# Walking Through Mutations in a Minibinder Against a Phasin Domain

The target is a phasin domain-containing protein from Photobacterium, possibly one domain of the full sequence.

Target sequence: MKDKLVGIYTTYQLRGTLIQGCNRLENSISTDVRTAFDDYAIVAKDYILEGKRLLNEELSAVDVVEWETLLAKAGNHYKQKFNQLTLTELKQECQQLAREMTTINKQVIALKSQ

Starting binder sequence: MDEIKKLFKSILRLLLMIFRFLIDDEEDKKKLVKDLKEVEKAVDNGDFSVKALVKFLMKLMKISLKNNDDDDDD

The two are predicted to dock like this:
Amino acid sequence: MKDKLVGIYTTYQLRGTLIQGCNRLENSISTDVRTAFDDYAIVAKDYILEGKRLLNEELSAVDVVEWETLLAKAGNHYKQKFNQLTLTELKQECQQLAREMTTINKQVIALKSQ
Amino acid sequence: MDEIKKLFKSILRLLLMIFRFLIDDEEDKKKLVKDLKEVEKAVDNGDFSVKALVKFLMKLMKISLKNNDDDDDD
């Protein structure tokens, strides 16, 4: 359970990067990505908060700083890679991203219903 | 229990989608796929910890960045 909650928190930490990677697309696709992650932040809120607590409990302060630094650097690299895609390639990737997050959101809702 | 495992497997698939873009080397990509399967198995067996998961993800982020500075130098 605890390790899986940290995975849920990690997905939340990456949301800004994943949304920003799709920002040069027009309206419908960039909005779908943003909406999927906004929904995730709402439906998974309690799991995200517990995952954050567990990560900060299990790691030393030094390791937390390294974690945050690596996330920021990887996030910038991801945005650079996405900026290099053609609009057609970017549309494909961002549509897939929105579909994966929609699946995750449905699974979070199903988990909460137990 | 099955619901949390399904959710985590979907999260691992999302992470695979992300890191296949970040990692340029084809051997590192193959290792990514193999390592993710081993993580999933370890999580299912209860053999995996928060520290182990974080160390794994930090390793992947370091691999994704190892050629970033080199690419800038080209």

Every structure and every outcome here is computed, not measured, so real experiments could show different binding effects.

## Trial 1: K6T/L14E

What happens to predicted binding with K6T/L14E is that it goes down. The parent sequence stays as it was. Both residues sit on the binder's first helix. Lys6 hardly meets the target's Gln107, and Thr6 rests against it more firmly. Leu14 lies against the target's Glu100 and Ile104. Glu14 keeps both contacts and adds a hydrogen bond to the target's Thr11, yet the mutant still loses ground. A likely reason is that a charged side chain is a poor replacement for leucine beside a greasy residue like Ile104. Because the mutations came together, the blame can't be assigned with certainty.

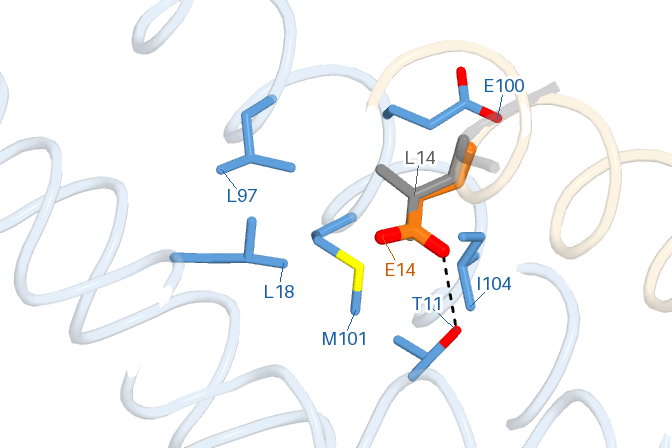
Close-up of L14E near target residues Thr11, Glu100 and Ile104, with the old side chain in gray, the new one in orange and the target's residues in blue. These views use one predicted model apiece and draw its polar contacts as dashes; a bond that most other predictions lack is treated as absent in the text.

## Trial 2: E3D/M17I

After E3D/M17I, the binder is predicted to bind about as before, and the parent sequence is kept. Glu3, near the start of helix 1, touches the target's Leu111 and Gln114. The shorter Asp3 gives up Leu111 but forms a hydrogen bond with Gln114. Further along the helix, Met17 lies against the target's Gln96, and Ile17 reaches Glu100 as well. The binder's Phe21 also picks up the target's Tyr78. These are small exchanges, and perhaps the gains and the loss roughly cancel.

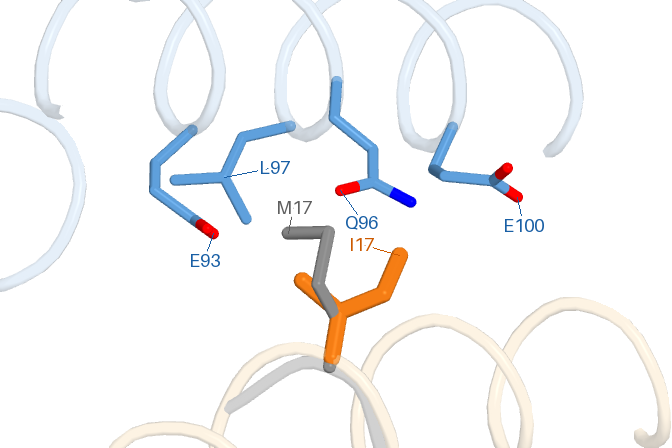
Close-up of M17I beside target residues Gln96 and Glu100.

## Trial 3: F21L/F48L

F21L/F48L is expected to improve binding, so both mutations are carried forward. Phe21, on helix 1, sits against the target's Phe82, Leu85 and Glu93. Leu21 is smaller and loses Leu85 while holding the other two. Position 48 lies in a loop, where Phe48 only grazes the target's Asp3 and Leu48 makes a fuller contact with it. One contact is lost and another strengthened, which doesn't really account for the gain. Nor can we tell which mutation matters more.

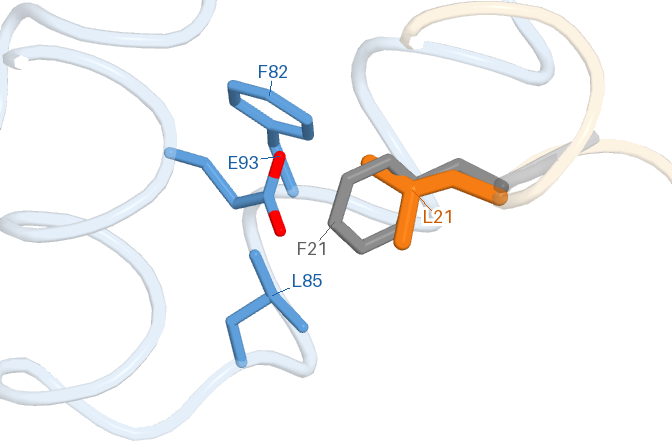
Close-up of F21L with target residues Phe82, Leu85 and Glu93.

## Trial 4: L53F/K55F

The L53F/K55F variant's predicted engagement with the target intensifies, and the parent sequence now takes up both mutations. They sit on helix 3. Leu53 touches the target's Asp3 and Val6; Phe53 keeps Val6 and trades Asp3 for Gly7. The change at 55 is more striking. Lys55 has no lasting contact with the target, whereas Phe55 lies against Leu59 and Asp63. Elsewhere, the backbone of the binder's Leu22 gains a hydrogen bond to the target's His77. A reasonable inference is that the large aromatic ring at 55 adds contact surface where there was none, though the two mutations aren't tested apart here.

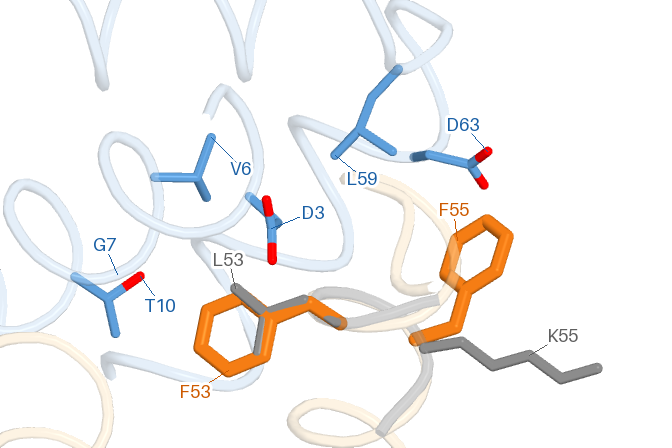
Close-up of L53F and K55F near target residues Val6, Gly7, Leu59 and Asp63.

## Trial 5: L14K/L22Y

L14K/L22Y appears strongly detrimental to binding in the prediction, and neither mutation is kept. In the parent sequence, Leu14 touches the target's Ile104. Lys14 leaves it for Leu97 and Glu100, forming a salt bridge with Glu100. That sounds helpful, but the neighboring Arg13 of the binder loses its own salt bridge with the same glutamate. The new charge pair may therefore replace an old one rather than add to it.

Leu22 rests on the target's His77 and Tyr78. Tyr22 keeps both, adds Lys81, and its side chain hydrogen-bonds to the backbone of Tyr78. However, the backbone hydrogen bonds that Leu22 and Ser64 of the binder make to His77 both disappear. The large drop belongs to the pair, not clearly to either mutation.

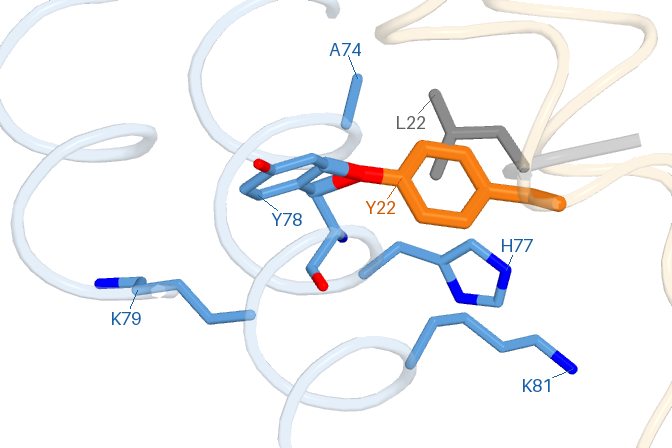
Close-up of L22Y around target residues His77, Tyr78 and Lys81.

## Trial 6: L57N/M58W

Here's what L57N/M58W does to this binder: it lowers predicted affinity by a large margin. The parent sequence is unchanged. Both positions are on helix 3, facing the target's Trp67. Leu57 touches that tryptophan, and so does Asn57. Met58 lies against Glu66, Trp67 and Leu70; the bulkier Trp58 keeps all three and adds Leu59 and Asp63.

So the directly mutated positions lose nothing, and the trouble must be sought elsewhere. Phe55 of the binder lets go of Asp63, Val50 lets go of Val6, and Leu22 loses its backbone hydrogen bond to His77. Polar Asn57 may also suit the greasy face of Trp67 less well than leucine, but the paired mutations leave that unproven.

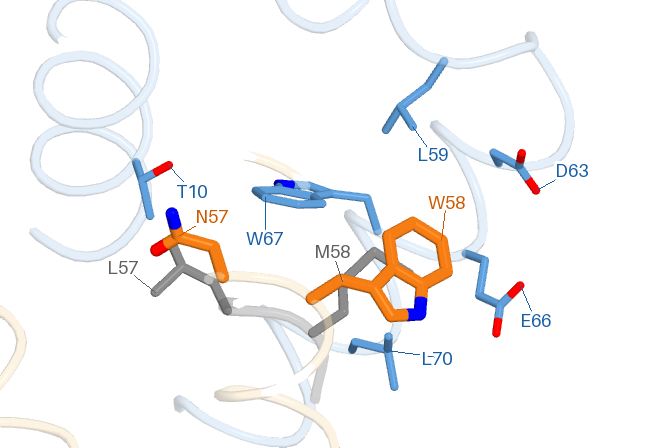
Close-up of L57N and M58W near target residues Leu59, Asp63, Glu66, Trp67 and Leu70.

## Trial 7: I4A/L7V/I18V

What happens to predicted binding with I4A/L7V/I18V is that it goes up, and all three mutations join the parent sequence. Each trims a greasy side chain on helix 1. Ala4 still touches the target's Met1, Lys4 and Leu111, just as Ile4 does. Val7 keeps Ile8, Gln107 and Val108 but gives up Ile104. Val18 holds on to the target's Leu18 and Tyr78.

Around them, the binder's Phe8 gains Asp3, its Leu14 gains Leu97, and its Val54 gains Leu55. Perhaps the smaller side chains let the neighbors settle more closely, but the contacts don't show which of the three mutations helps.

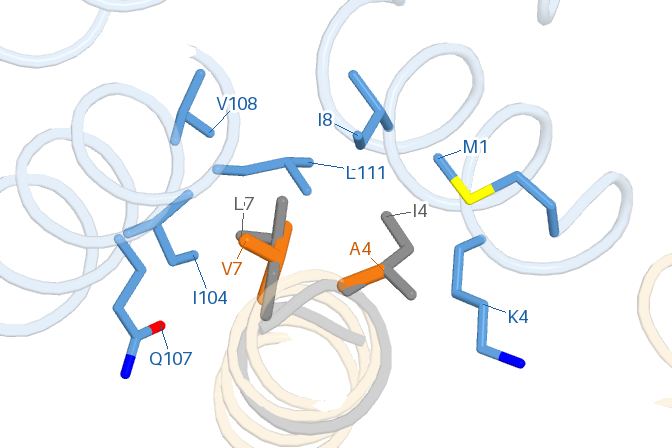
Close-up of I4A and L7V beside target residues Met1, Lys4, Ile8, Gln107, Val108 and Leu111.

## Trial 8: F8Y/V18M

After F8Y/V18M, the binder is predicted to hold the target more loosely, so the parent sequence stays. Phe8 on helix 1 lies against the target's Asp3, Lys4 and Gly7. Tyr8 keeps the first two but loses Gly7, and its added hydroxyl finds no hydrogen bond with the target. Met18 still touches Tyr78, but exchanges the target's Leu18 for the target's Leu14.

There are losses further away too: the binder's Ala4 leaves Leu111, its Leu57 leaves Thr10, and its Leu22 loses the backbone hydrogen bond to His77. One plausible reading is that tyrosine brings extra polarity to this spot without a partner to repay it. The methionine could share the blame.

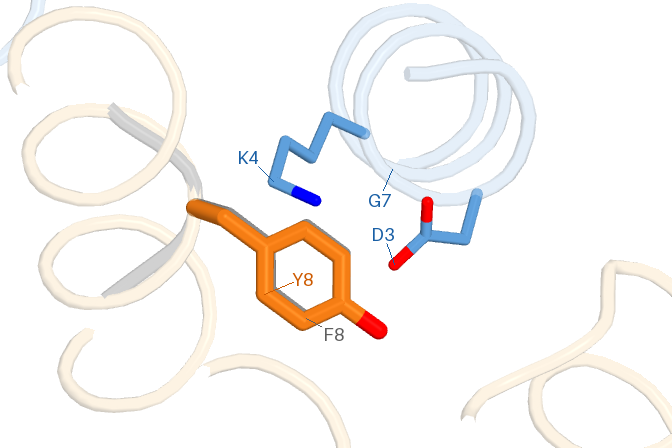
Close-up of F8Y with target residues Asp3, Lys4 and Gly7.

## Trial 9: V54A/D74N

V54A/D74N is expected to weaken binding, and the parent sequence is retained. Val54, on helix 3, touches the target's Leu55, Leu59 and Trp67. Ala54 is smaller and no longer meets Leu55. Position 74, at the binder's far end, has no lasting contact with the target as either aspartate or asparagine.

Helix 1 changes as well: Phe8 leaves Asp3 and Gly7, and Ala4 leaves Leu111. The lost greasy contact at 54 may contribute, but the contacts don't settle how much of the drop it explains.

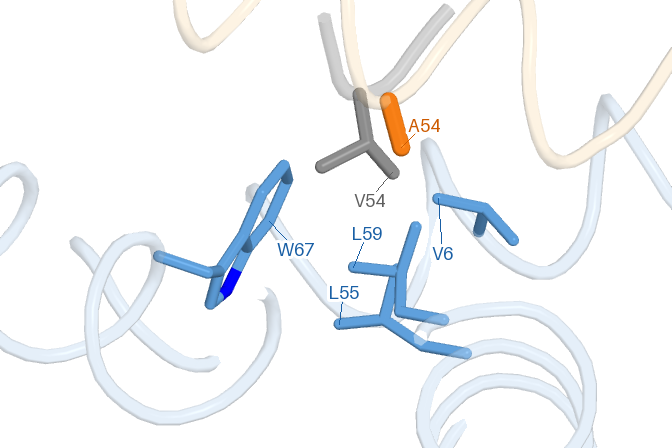
Close-up of V54A near target residues Leu55, Leu59 and Trp67.

## Trial 10: V43S

The V43S variant's predicted engagement with the target intensifies, and the mutation is carried forward. Being a single change, it can take the credit for the predicted gain. Position 43 is on the binder's short second helix, where Val43 only skims the target's Asp3 and Lys4. Ser43 forms side-chain hydrogen bonds with both, and its backbone forms another with Lys4.

Some greasy contacts are given up: Phe8 leaves Asp3 and Gly7, and Ala4 leaves Leu111. The likely reason is simple. A small polar side chain suits two charged neighbors better than valine, which has nothing to offer them but bulk.

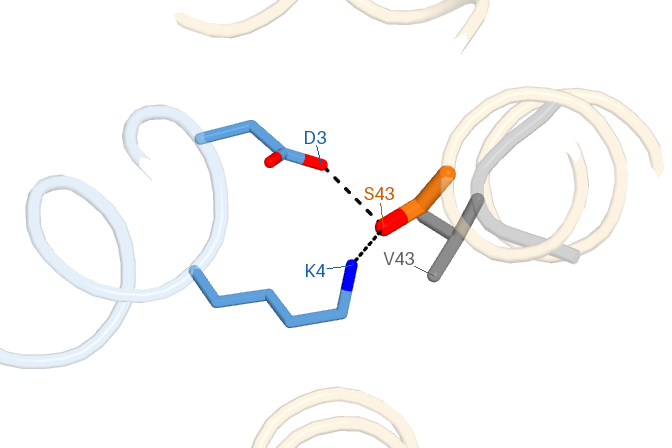
Close-up of V43S with target residues Asp3 and Lys4.

## Trial 11: R13K/F53L

R13K/F53L appears inconsequential for binding, as far as the prediction can tell, and the parent sequence is left alone. Arg13 makes a salt bridge with the target's Glu100, and Lys13 makes the same one, as we might expect from another positively charged side chain. Leu53 keeps Val6 and swaps Gly7 for Asp3. Nearby on helix 3, the binder's Asn68 packs against His77 while Leu65 moves off it, and Leu57 loses Thr10. Nothing here suggests that phenylalanine is essential at 53.

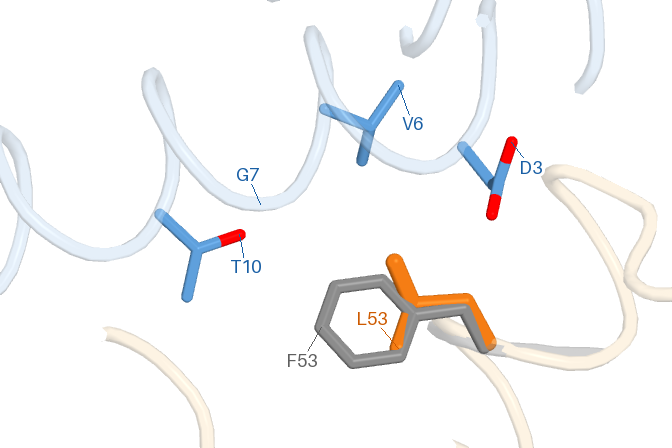
Close-up of F53L near target residues Asp3, Val6 and Gly7.

## Trial 12: E3P/K6Q/V54A

Here's what E3P/K6Q/V54A does to this binder: it keeps predicted affinity about the same. The parent sequence doesn't change. Glu3 touches the target's Ala110, Leu111 and Gln114, and Pro3 gives up only Ala110. Gln6 stays against Gln107, as Lys6 does. Ala54 again loses Leu55 while keeping Leu59 and Trp67.

This time, the loss at 54 comes with no clear penalty. The binder's Phe55 gains Leu59, which may compensate in part, while its Leu65 leaves His77. V54A is therefore not reliably harmful across its two appearances.

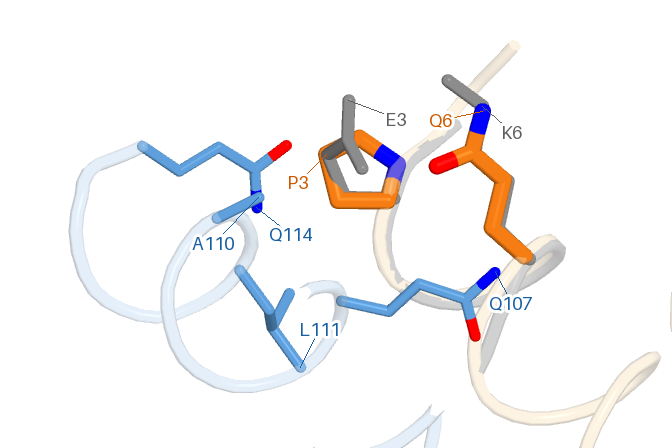
Close-up of E3P and K6Q beside target residues Gln107, Ala110, Leu111 and Gln114.

## Trial 13: E3H/I11V/L48M

What happens to predicted binding with E3H/I11V/L48M is that it stays put, more or less, and none of the mutations is adopted. His3 touches the same three target residues as Glu3: Ala110, Leu111 and Gln114. On the same helix, the slightly smaller Val11 keeps Gly7 but loses Ile8. In the loop, Met48 rests on Asp3 just as Leu48 does. The binder's Ser64 loses its backbone hydrogen bond to His77, while Asn68 gains packing there. The contacts at the mutated positions hardly shift, which may be why so little changes.

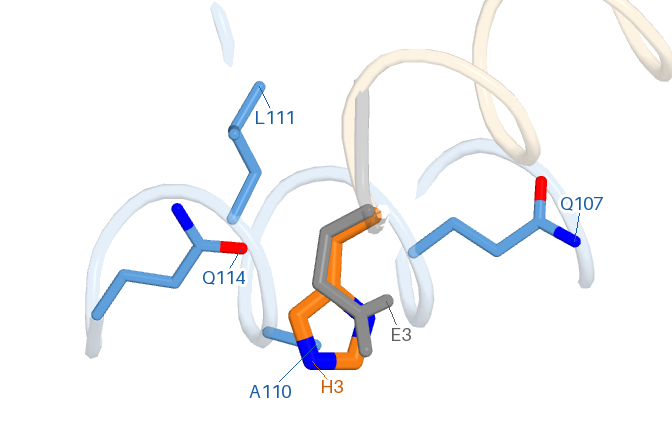
Close-up of E3H with target residues Ala110, Leu111 and Gln114.

## Trial 14: S10I/N68R

After S10I/N68R, the binder is predicted to bind much as before, and the parent sequence remains in place. Ser10, on helix 1, touches the target's Ile104 and hydrogen-bonds to Gln107. Ile10 can't make that hydrogen bond through its side chain, but it packs against Thr103, Ile104 and Gln107. On helix 3, Asn68 hydrogen-bonds to His77, and Arg68 packs against it instead. In both places, a polar link gives way to packing, and the two kinds of contact may be worth about the same here.

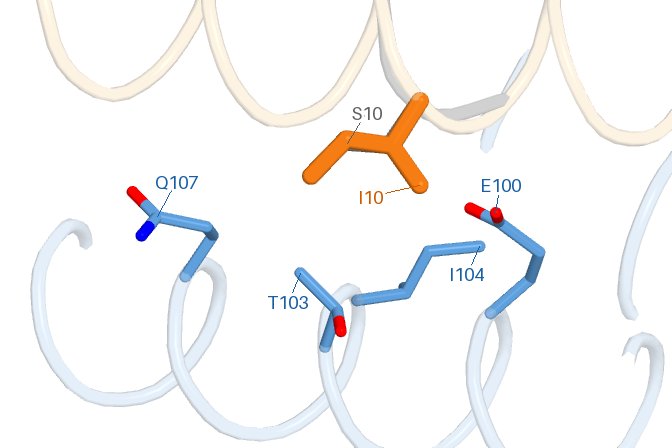
Close-up of S10I around target residues Thr103, Ile104 and Gln107.

## Trial 15: K6Q/L57V/K62Q

K6Q/L57V/K62Q is expected to leave binding much as it is, so the parent sequence carries on unaltered. Gln6 makes only slight contact with Gln107. Val57, shorter than leucine, loses Thr10 but keeps the target's Trp67. Gln62 still rests on Leu70, but has no charge with which to keep Lys62's salt bridge to Glu66. Losing that salt bridge brings no clear predicted cost in this combination, and the contacts don't say why.

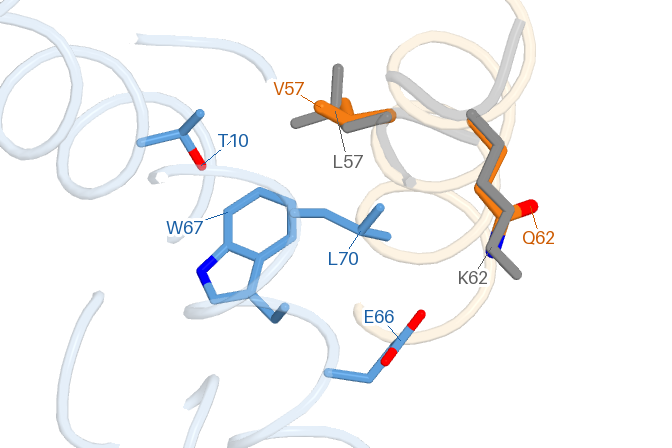
Close-up of L57V and K62Q near target residues Thr10, Glu66, Trp67 and Leu70.

## Trial 16: V7Y/F55Q

The V7Y/F55Q variant's predicted engagement with the target fades, and the parent sequence is kept. Val7 touches the target's Ile8, Gln107 and Val108. Tyr7 drops Gln107, picks up Ile104, and hydrogen-bonds to both the backbone of Ile8 and the target's Tyr40. On helix 3, Phe55 rests on Asp63, while Gln55 has no lasting contact at all.

The binder also loses Lys6 on Gln107, Ile11 on Ile8, and Ser64's backbone hydrogen bond to His77. The new tyrosine bonds evidently don't make up for the rest in the prediction. Losing the aromatic contact at 55 is a likely part of the cost, but the pair can't be untangled.

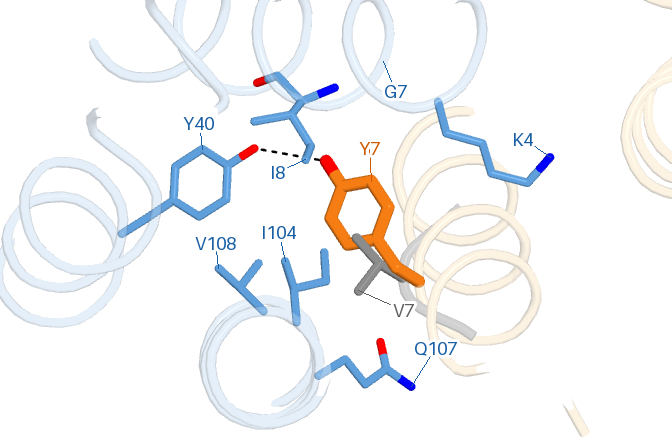
Close-up of V7Y beside target residues Ile8, Tyr40, Ile104, Gln107 and Val108.

## Trial 17: K5M/M58I

K5M/M58I appears inconsequential for binding, again by prediction, and the parent sequence stands. Lys5 scarcely meets the target's Lys4, while Met5 packs against it. Ile58 keeps Trp67 and Leu70 but loses Glu66. The binder's Leu57 and Met61 both drift off Trp67, while Ala4 regains Leu111. Ile58 is still a greasy side chain on a greasy patch, which may be why the change is tolerated.

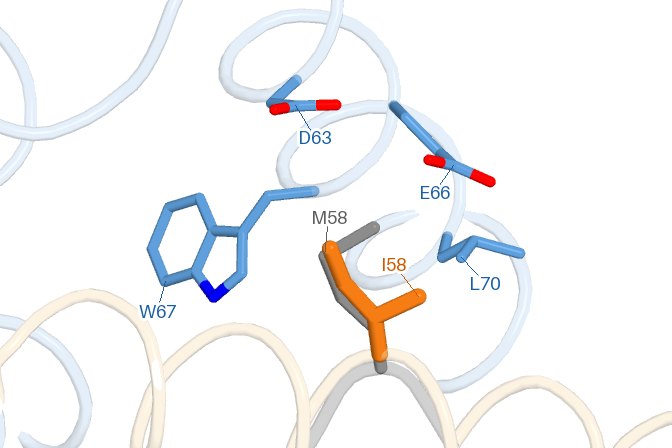
Close-up of M58I with target residues Glu66, Trp67 and Leu70.

## The Final Design

The best design is the parent sequence as it stands after V43S. It carries I4A, L7V, I18V, F21L, V43S, F48L, L53F and K55F, and is predicted to bind far better than the starting binder.

Final binder sequence: MDEAKKVFKSILRLLLMVFRLLIDDEEDKKKLVKDLKEVEKASDNGDLSVKAFVFFLMKLMKISLKNNDDDDDD

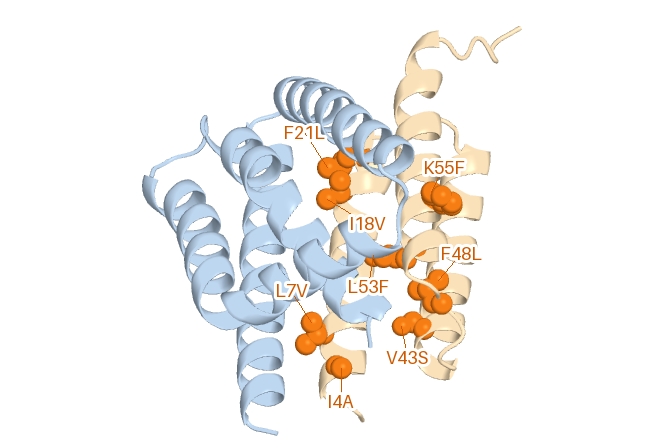
The whole final complex, with the target in pale blue, the binder in pale orange, and the side chains that differ from the start shown as orange spheres.

## What This Target Wants from a Binder

The predictions favor two helices with greasy faces, edged by well-placed charges. On helix 1, positions 7, 11, 14, 18, 21 and 22 carry much of the contact. Modest aliphatic side chains look suitable there. Leucine is the safest choice at 14, since both charged replacements appear in weaker mutants, although each had a companion mutation. Valine is favored at 7 and 18 over the larger tyrosine and methionine, with the same caution.

On helix 3, positions 54, 57, 58 and 61 gather around the target's Trp67. Greasy side chains suit this patch: valine at 57 and isoleucine at 58 are tolerated, while asparagine and tryptophan arrive together in a much weaker mutant. Phenylalanine looks useful at 55, and either phenylalanine or leucine will do at 53. Alanine at 54 gives mixed results.

Polar groups belong where they have partners. Serine at 43, beside the target's Asp3 and Lys4, is the clearest lesson because it was tested alone. A positive charge at 13 pairs with Glu100, and arginine and lysine both serve. Arg20 with Glu93 and Asp24 with Lys81 look sensible to keep, though neither was varied. Position 3 is forgiving.

What the predictions advise against is putting charge or extra polarity into the greasy core, or trusting a new hydrogen bond or salt bridge to pay for the contacts it disturbs.